An exposed tryptophan on a helix marks the binding site on the target, a gamma carbonic anhydrase family protein from Myxococcia. Aromatic and charged residues share that helix, and neighbouring strands and loops supply leucines and methionines. All structures and changes in binding described here are computational predictions, and none has been checked by experiment.

Target sequence: MSSQRPHPALESFGEHFPEIGERVFIHRNASVIGRVRLAERVSIFPGASLRGDDGAIVIGACTNIQDNATVHMTEDLSSTTVGERCTIGHNAVLHGCTIEDGCLVGMGAIVMDNAVIRAGSMVGAGALVTANKTFEPGVLILGNPAKAVRALDDKEREWLDYSWRHYCETAERYLRARDGAR

Starting minibinder, 93 residues: SKKARFKRLMRKFIREHELEPVFEQQLQSGTVAEAIESMLDEAYAAYRDFKRKGPFGASEDSDDDLSDDELQKFVFDFARLYLIMILPVDFDQ

The two are predicted to dock like this:
Amino acid sequence: MSSQRPHPALESFGEHFPEIGERVFIHRNASVIGRVRLAERVSIFPGASLRGDDGAIVIGACTNIQDNATVHMTEDLSSTTVGERCTIGHNAVLHGCTIEDGCLVGMGAIVMDNAVIRAGSMVGAGALVTANKTFEPGVLILGNPAKAVRALDDKEREWLDYSWRHYCETAERYLRARDGAR
Amino acid sequence: SKKARFKRLMRKFIREHELEPVFEQQLQSGTVAEAIESMLDEAYAAYRDFKRKGPFGASEDSDDDLSDDELQKFVFDFARLYLIMILPVDFDQ
């Protein structure tokens, strides 16, 4: 990128500035601070806060972080890693956890320090995944405190795939509108 | 209308799974009926997009080509997938 215009959502912390991949969409009202790496085609929606000060944040390709989601960690205890092709719903809280590839985290769910959501899983809306919990891959996780309640069925697995594709298309529309305004 | 038919089936799903109390527990202002109606309007937009692009098939054919029973099955599948993302509930498989 040869442009020198700073993105209003990006901010340094100490010596660290966010590393942003190709075709990443970041809404101007988001906040992305410090030790954050966003892979290609990641999208960050309005009000989302990714604060990489107490540790690192890594977001894999094609993952969306929706409105008012919060991503942070606990210093000297955790960092937050989100894999590729994930959907992180409105008002979700990812605090020091690992979300593996192809997961969906429902609206308002909370995933705490050193919990692991394994590949192809769905965390239901409002669930509280407490610290250090790990479940089998490909499961539906519900409740407070959250439990794996069953394996996902074929339609739910297809919905996971549909979801990140839909948000990639939405993000691309934002980017094209911005490109056309130049 | 297609939207009205969709919303009627979604309301049926909500009623059959007794979801009104869940909406009430999350209600900040207004009535449960208003919250459900607002959700149904947003859900219809998602339903149209999902129908065109989602896993249930690529048919752009109108819901008019389906019997009420066939449409209900499709709408109920959508409702289960959609509502699990926004409400703290599980549904029987």
């Amino acid at each position: 990128m040869s442009s020198q215009r700073p993105h209003p959502a990006l901010e340094s912390f100490g010596e660290h500035f966010p590393e942003i991949g190709e075709r990443v969409f970041i809404h101007r009202n988001a906040s992305v601070i410090g030790r954050v790496r966003l892979a290609e085609r990641v999208s960050i929606f309005p009000g989302a806060s990714l604060r990489g000060d107490d540790g690192a944040i890594v977001i894999g390709a094609c993952t969306n972080i929706q409105d008012n989601a919060t991503v942070h960690m606990t210093e000297d205890l955790s960092s937050t890693t989100v894999g590729e092709r994930c959907t992180i719903g409105h008002n979700a809280v990812l605090h020091g956890c690992t979300i593996e590839d192809g997961c969906l985290v429902g609206m308002g769910a909370i995933v705490m320090d050193n919990a692991v959501i394994r590949a192809g899983s769905m965390v239901g809306a409002g669930a509280l995944v407490t610290a250090n919990k790990t479940f089998e891959p490909g499961v539906l996780i519900l409740g407070n405190p959250a439990k794996a309640v069953r394996a996902l069925d074929d339609k739910e697995r297809e919905w996971l795939d549909y979801s990140w594709r839909h948000y990639c298309e939405t993000a691309e529309r934002y980017l094209r509108a911005r490109d056309g305004a130049r | 209308s297609k939207k009205a038919r969709f919303k009627r089936l979604m309301r049926k799903f909500i009623r059959e799974h007794e979801l009104e109390p869940v909406f009430e527990q999350q209600l900040q202002s207004g009535t449960v009926a208003e919250a459900i109606e607002s959700m149904l309007d947003e859900a219809y937009a998602a339903y149209r997009d999902f129908k065109r692009k989602g896993p249930f098939g690529a048919s752009e054919d109108s819901d008019d080509d389906l019997s009420d029973d066939e449409l209900q099955k499709f709408v109920f599948d959508f409702a289960r997938l959609y509502l699990i993302m926004i409400l703290p509930v599980d549904f029987d498989q």

The binder's third helix lies against target W159, Y162, H166 and E169. Its fourth helix runs from target K155 and E156 toward the loops bearing M107 and A125, and the binder loop that follows reaches target L142 and R150. Every mutation is in the binder, and each variant is built on and compared with the running best, initially the starting design.

The first variant is I84→F + D90→W. Binder I84 shares a backbone hydrogen bond with target A125, while D90 rests on target L142 and forms a salt bridge with R150. Should the binder carry both mutations, its affinity is predicted to fall. The complex cannot be modelled reliably, so the loss cannot be traced to either new ring.

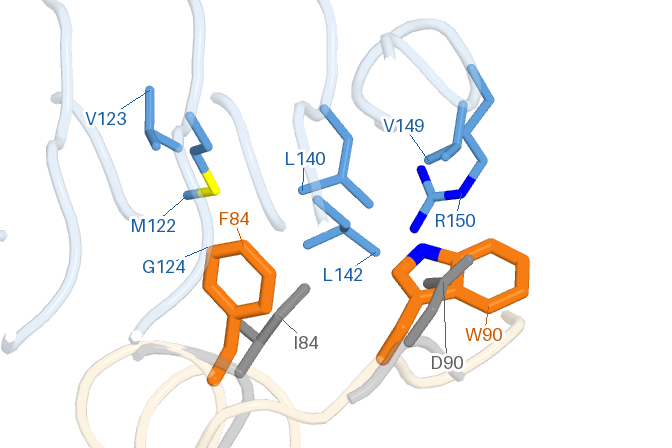
I84→F + D90→W, with old side chains in gray, new ones in orange and target residues, including M122, L140, L142 and R150, in blue. Each close-up shows one of several predicted models, with close polar atoms joined by dashes; some don't hold up in repeat predictions, and the text doesn't count them.

L81→P replaces a fourth-helix leucine that lies against target K155, E156 and W159. This variant is predicted to bind worse, and no dependable placement emerges. Proline lacks the amide hydrogen that a helix uses for bonding and has less reach than leucine, so it probably disturbs both the helix and its packing.

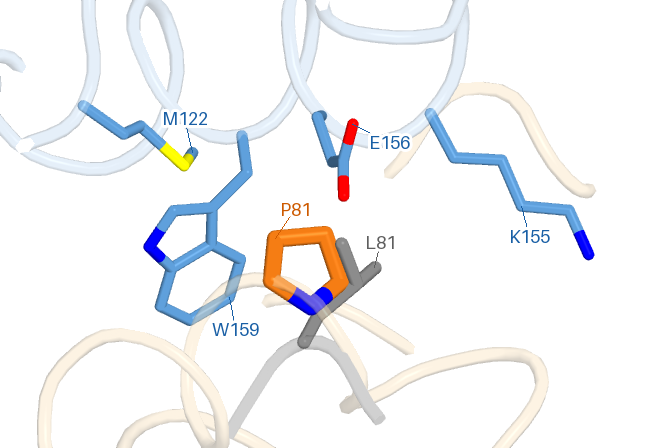
L81→P beside target M122, K155, E156 and W159.

F50→V + D90→W changes a third-helix ring touching target W159 and Y162, along with the loop aspartate paired with target R150. Together they leave predicted binding about as it is, and neither is kept. V50 retains both aromatic neighbours, and W90 still meets target L142 but forms no salt bridge. New contacts may compensate: a backbone hydrogen bond links binder F91 to target R150, and binder Q93 meets target D153.

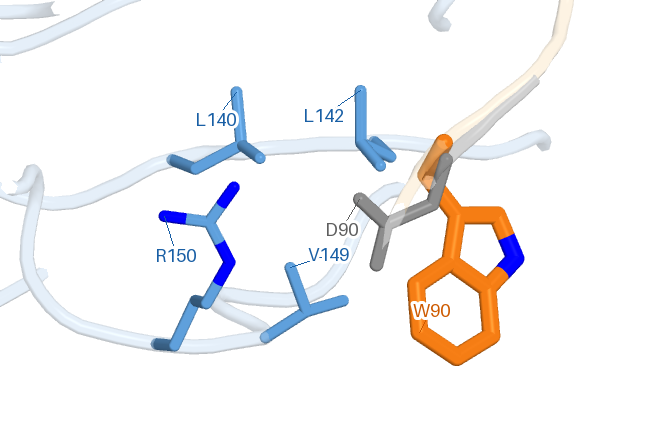
D90→W beside target L140, L142, V149 and R150.

In I84→V + M85→V + F91→Y, the isoleucine and methionine being replaced bond through their backbones to target A125 and M107, respectively. Binder M85 also contacts target L104 and W159, whereas loop residue F91 has no steady partner. The prediction flags a loss of affinity, with the binding geometry unresolved. Adjacent β-branched valines may unsettle the end of the helix, and valine lacks methionine's reach, but no mutation is isolated.

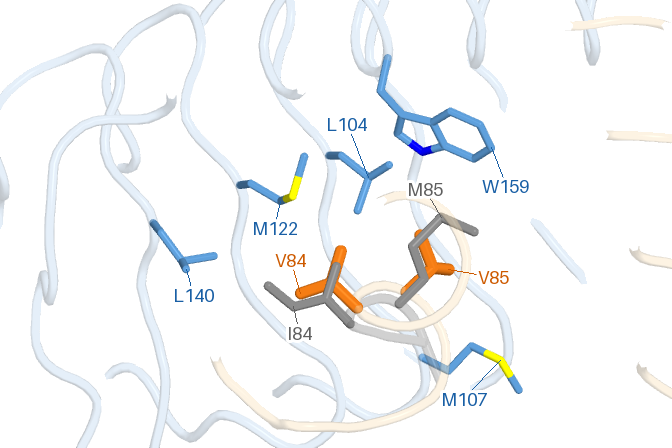
I84→V + M85→V among target L104, M107, M122, L140 and W159.

K53→D + F78→L + V89→W alters the lysine paired with target E169, a fourth-helix ring on target W159 and a loop valine that grazes target L142. The computed effect is to reduce binding sharply, leaving no trustworthy model of the complex. Aspartate would put a negative charge near target E169, although the smaller side chain at binder position 78 or the larger one at 89 could also contribute.

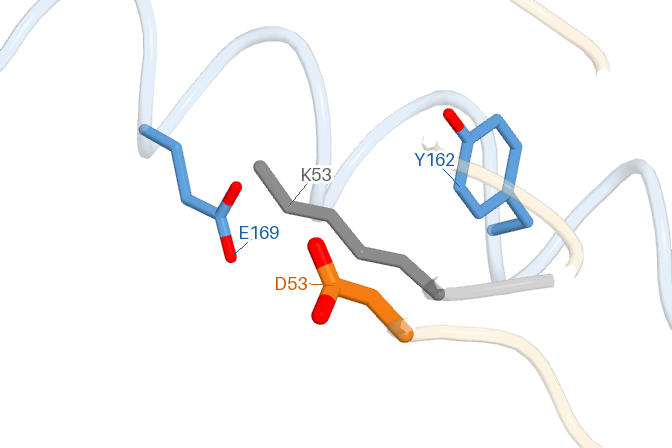
K53→D beside target Y162 and E169.

K53→F + L81→F puts rings in place of that same lysine and of the leucine lying across target K155, E156 and W159. Following these mutations, the binder is expected to bind more weakly. Its placement is uncertain, but phenylalanine cannot preserve the salt bridge to target E169, and a rigid ring may fit the leucine's space poorly.

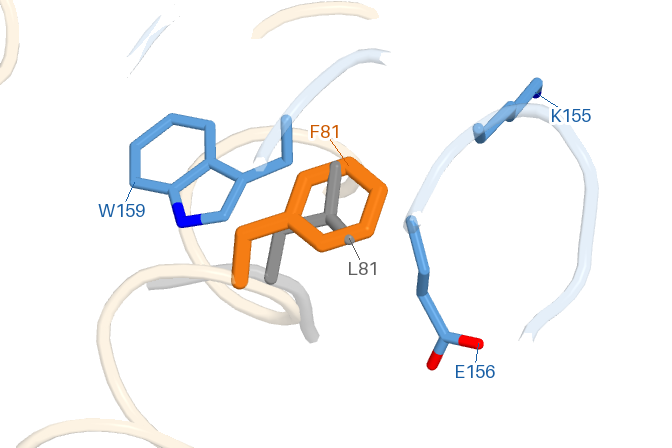
L81→F beside target K155, E156 and W159.

F50→Y + D77→P adds a hydroxyl to the ring against target W159 and Y162 and replaces the aspartate that forms a salt bridge with target K155. Should the binder carry this pair, its predicted affinity falls. No reliable contacts are available. Proline is a plausible cause, since it removes a charge and interrupts the fourth helix, but the tyrosine's own effect is unknown.

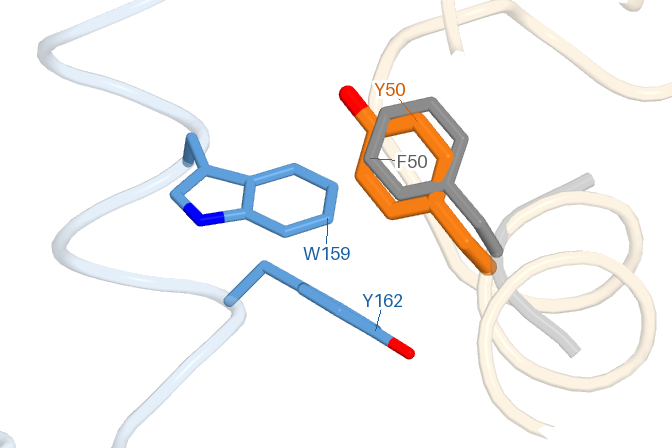
F50→Y beside target W159 and Y162.

A46→F + D90→N enlarges a third-helix alanine that has no steady target contact and neutralizes the aspartate beside target L142 and R150. This variant is predicted to bind far better and becomes the running best. F46 reaches target Y162, H166 and Y167, while N90 stays on target L142 without the salt bridge. Filling space beside the target's aromatic residues is the likeliest explanation, although the two mutations are not tested separately.

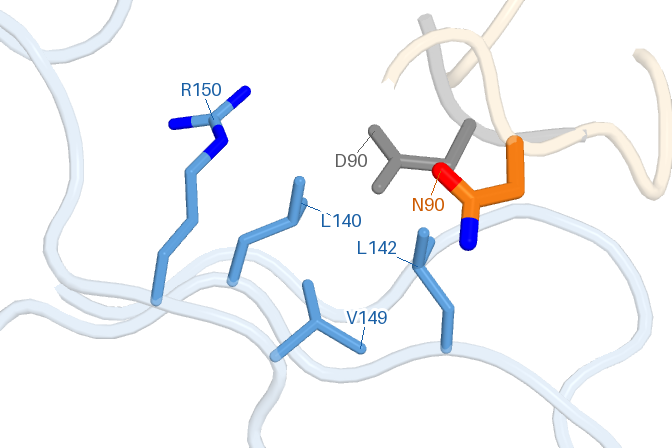
D90→N beside target L140, L142, V149 and R150.

F46→M + L81→M substitutes methionine for the ring against target Y162, H166 and Y167 and for the leucine against target K155, E156 and W159. The pair leaves modelled binding essentially unchanged and is not carried forward. M46 contacts target W159 and H166, and M81 keeps the leucine's partners. A flexible hydrophobic chain appears able to serve at both positions.

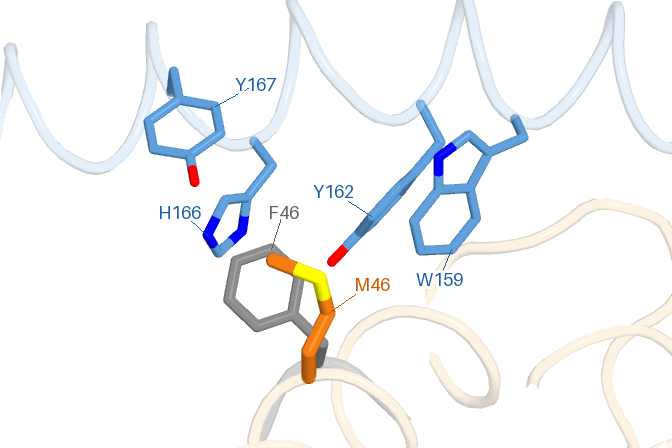
F46→M among target W159, Y162, H166 and Y167.

M85→F + L87→Q + D92→Y changes the methionine against target L104 and W159, a loop leucine that brushes target A125, and a loop aspartate now paired with target R150. The prediction points to an affinity loss. F85 keeps its backbone bond and spreads over target T87, G89, L104, G106 and M107, but no longer meets W159. Binder Q87 remains peripheral, and Y92 lies on target V149 and R150 without a salt bridge. Elsewhere, binder F46 gains target W159, and binder D49 loses its packing against target Y162. The lost charge pair or the altered fit at position 85 may be responsible.

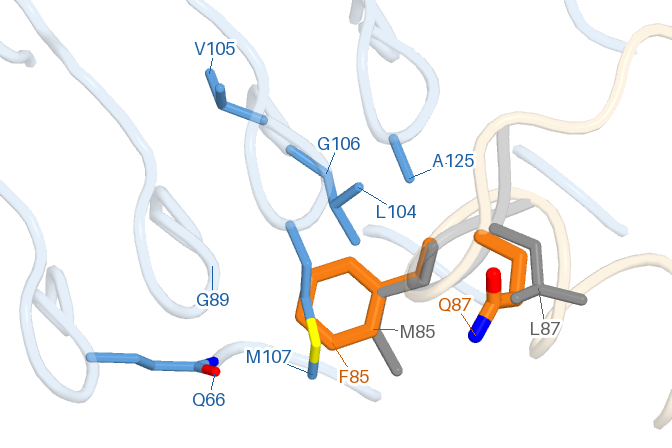
M85→F + L87→Q among target G89, L104, G106, M107 and A125.

In D49→A + L81→Q, the third-helix aspartate being replaced hydrogen-bonds to target Y162 and H166, close to the like charge of E169. The leucine contacts target K155, E156 and W159. What the pair does is reduce predicted binding greatly, with no credible bound arrangement. Alanine cannot make the side-chain hydrogen bonds, and glutamine brings a polar amide to a hydrophobic contact, so either could be costly.

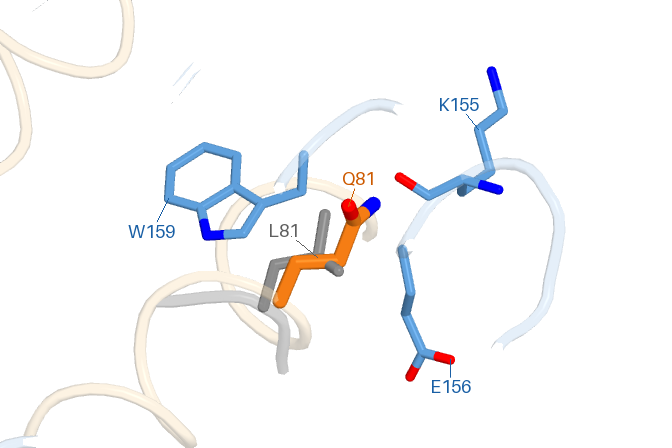
L81→Q beside target K155, E156 and W159.

F50→K + I84→Y + I86→V affects the ring on target W159 and Y162, the residue backbone-bonded to target A125 and a fourth-helix isoleucine on target M107. Following these mutations, the binder is predicted to bind about as strongly as before, and the running best stands. K50 contacts target Y162, with a backbone hydrogen bond, but leaves W159. Binder Y84 adds target L140 and L142, and V86 retains target M107. Binder F46 gains target W159 and S163 and a backbone bond to Y162, while binder D49 loses its hold on that tyrosine. These gains and losses may cancel.

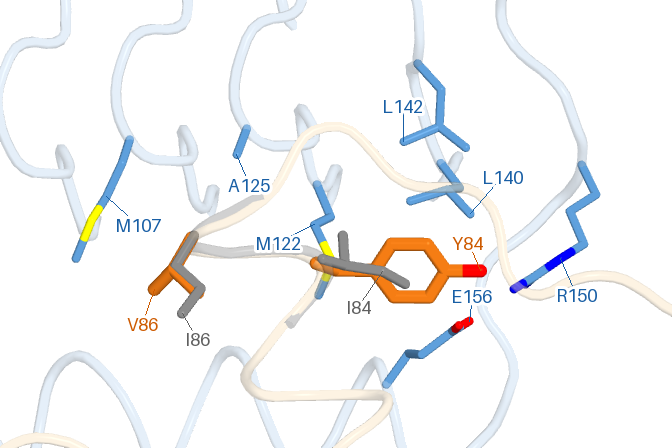
I84→Y + I86→V among target M107, M122, A125, L140 and L142.

K53→L + Y82→V replaces the lysine paired with target E169 and a fourth-helix tyrosine touching target W159. Should the binder carry both, its affinity is expected to drop. L53 settles on target Y162 and V82 still reaches target W159, but the salt bridge is gone. Binder D49 also loses its hydrogen bond to target Y162, though it is no longer near the like charge of E169. The added hydrophobic contact seems not to repay the polar losses, and the smaller valine may add to the cost.

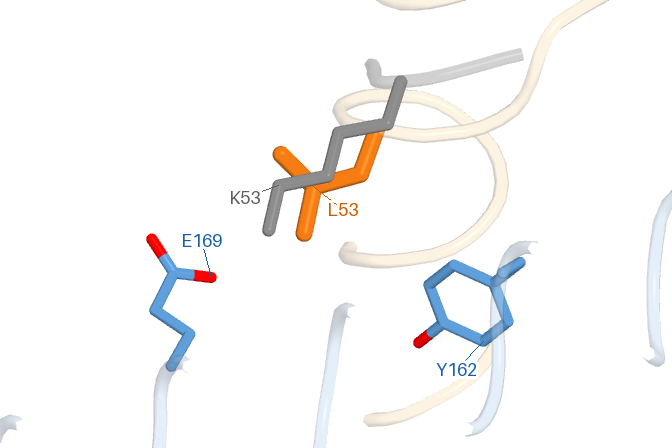
K53→L beside target Y162 and E169.

G54→K + I84→T + I86→W changes a loop glycine with no steady partner, the isoleucine bonded to target A125 and the isoleucine on target M107. This variant binds better in the prediction and becomes the running best. T84 keeps the backbone bond and touches target M122, W86 stays on target M107, and K54 makes no lasting contact. Binder F56 gains a backbone hydrogen bond to target E158 as binder P55 eases away from it. A shift in this loop or the fit of the threonine could account for the gain.

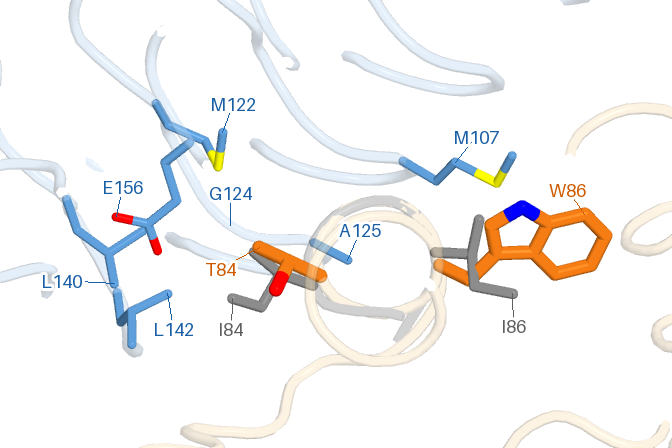
I84→T + I86→W among target M107, M122, A125, L140 and L142.

W86→I returns the residue against target M107 to its starting identity. This mutation strengthens predicted binding and is carried forward. I86 has the same partner, so the contacts do not explain the difference, though a compact side chain may sit more easily there. The comparison implies that the preceding gain came from G54→K, I84→T or both, in spite of the tryptophan.

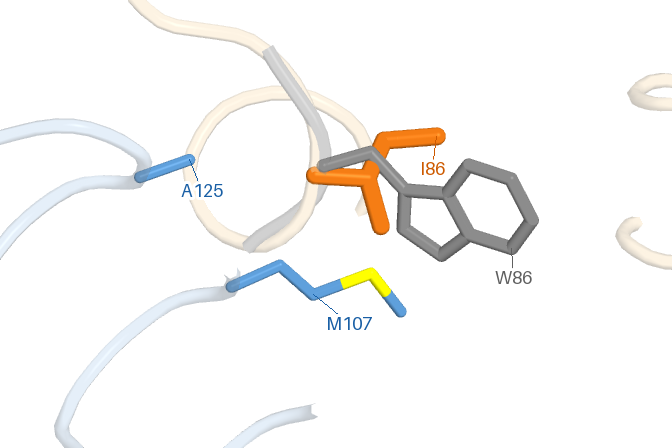
W86→I beside target M107 and A125.

F50→L exchanges the ring against target W159 and Y162 for an aliphatic side chain. The calculation flags a loss of affinity, although L50 touches both residues. A ring may match these aromatic neighbours better. That inference is limited, because valine and lysine are tolerated here in earlier variants, where accompanying mutations may have hidden a cost.

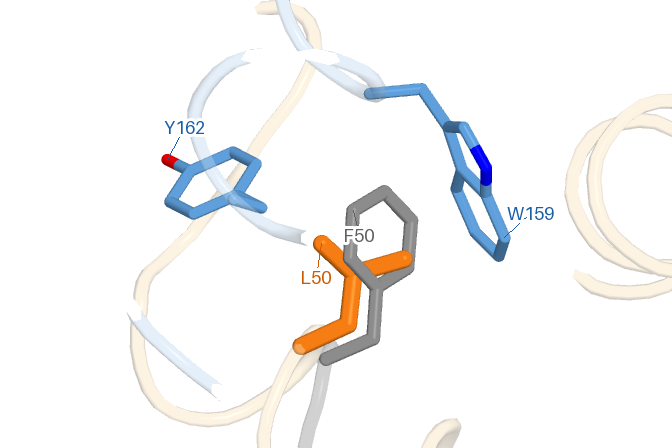
F50→L beside target W159 and Y162.

P55→L replaces a loop proline that now only skims target E158. Its effect is to reduce predicted binding, even though L55 makes fuller contact with target E158 and reaches Y162. The contacts alone do not account for this. Proline's restricted backbone may help shape the loop in a way that extra packing cannot replace.

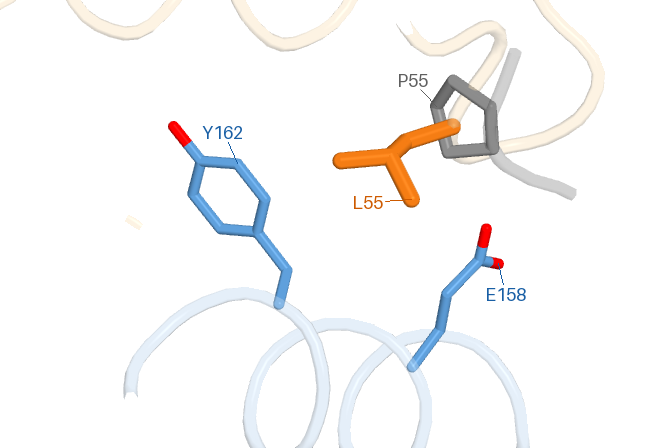
P55→L beside target E158 and Y162.

F46→M + Y82→F + I86→V changes the ring now against target W159, Y162 and H166, the tyrosine on target W159 and the isoleucine on target M107. Following these mutations, the binder is expected to bind about as strongly as before, and they are not kept. Each new side chain retains its predecessor's partners, although binder L81 loses contact with target K155. Preserved hydrophobic coverage probably explains the similar result.

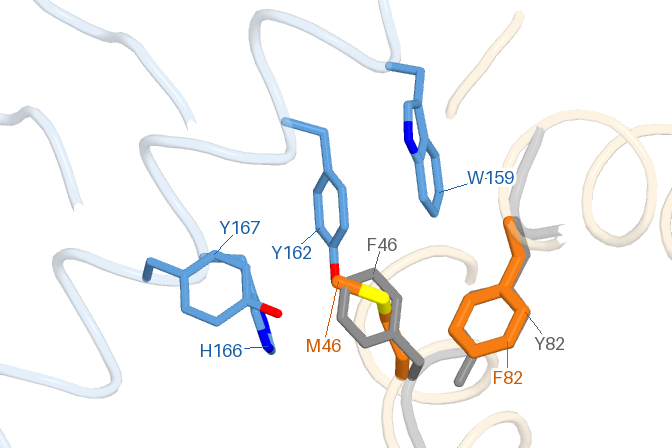
F46→M + Y82→F among target W159, Y162, H166 and Y167.

The best design overall carries A46→F + G54→K + I84→T + D90→N. It is predicted to bind far better than the starting design, and its interface is modelled with confidence.

Final sequence: SKKARFKRLMRKFIREHELEPVFEQQLQSGTVAEAIESMLDEAYAFYRDFKRKKPFGASEDSDDDLSDDELQKFVFDFARLYLTMILPVNFDQ

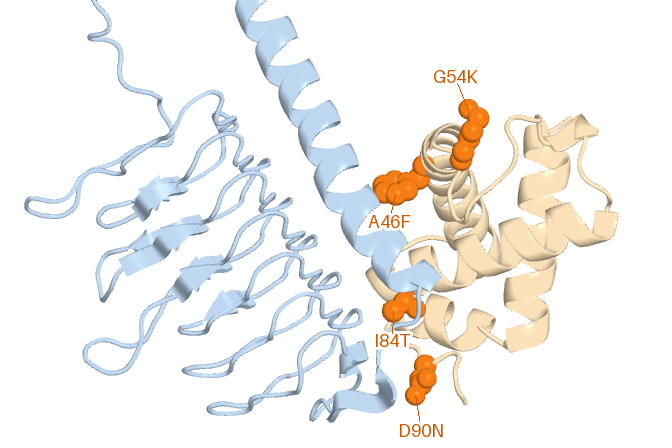
The whole final complex, with the target in pale blue, the binder in pale orange and side chains that differ from the start as orange spheres.

Against this target, the predictions favor hydrophobic coverage of W159, Y162 and H166. Binder position 46 suits a large nonpolar side chain, either phenylalanine or methionine, and position 50 does better with phenylalanine than leucine. Binder F78, Y82 and a leucine or methionine at 81 surround target W159, and binder M85 links it to target L104. At the end of the fourth helix, positions 84 and 85 supply backbone hydrogen bonds to target A125 and M107. The best design has threonine at 84, and isoleucine is preferred to tryptophan at 86.

Around this core, the favored designs keep complementary polar groups: binder D49 with target Y162 and H166, binder K53 with target E169, binder D77 with target K155, binder R80 with target D153 and E156, and binder D92 with target R150. Binder position 90 need not be charged. The predictions disfavor proline within the fourth helix and leucine in place of the loop proline at 55. On the weaker evidence of combined mutations, they also disfavor removing D49 or K53, placing glutamine or phenylalanine at 81, and exchanging M85 for valine or phenylalanine.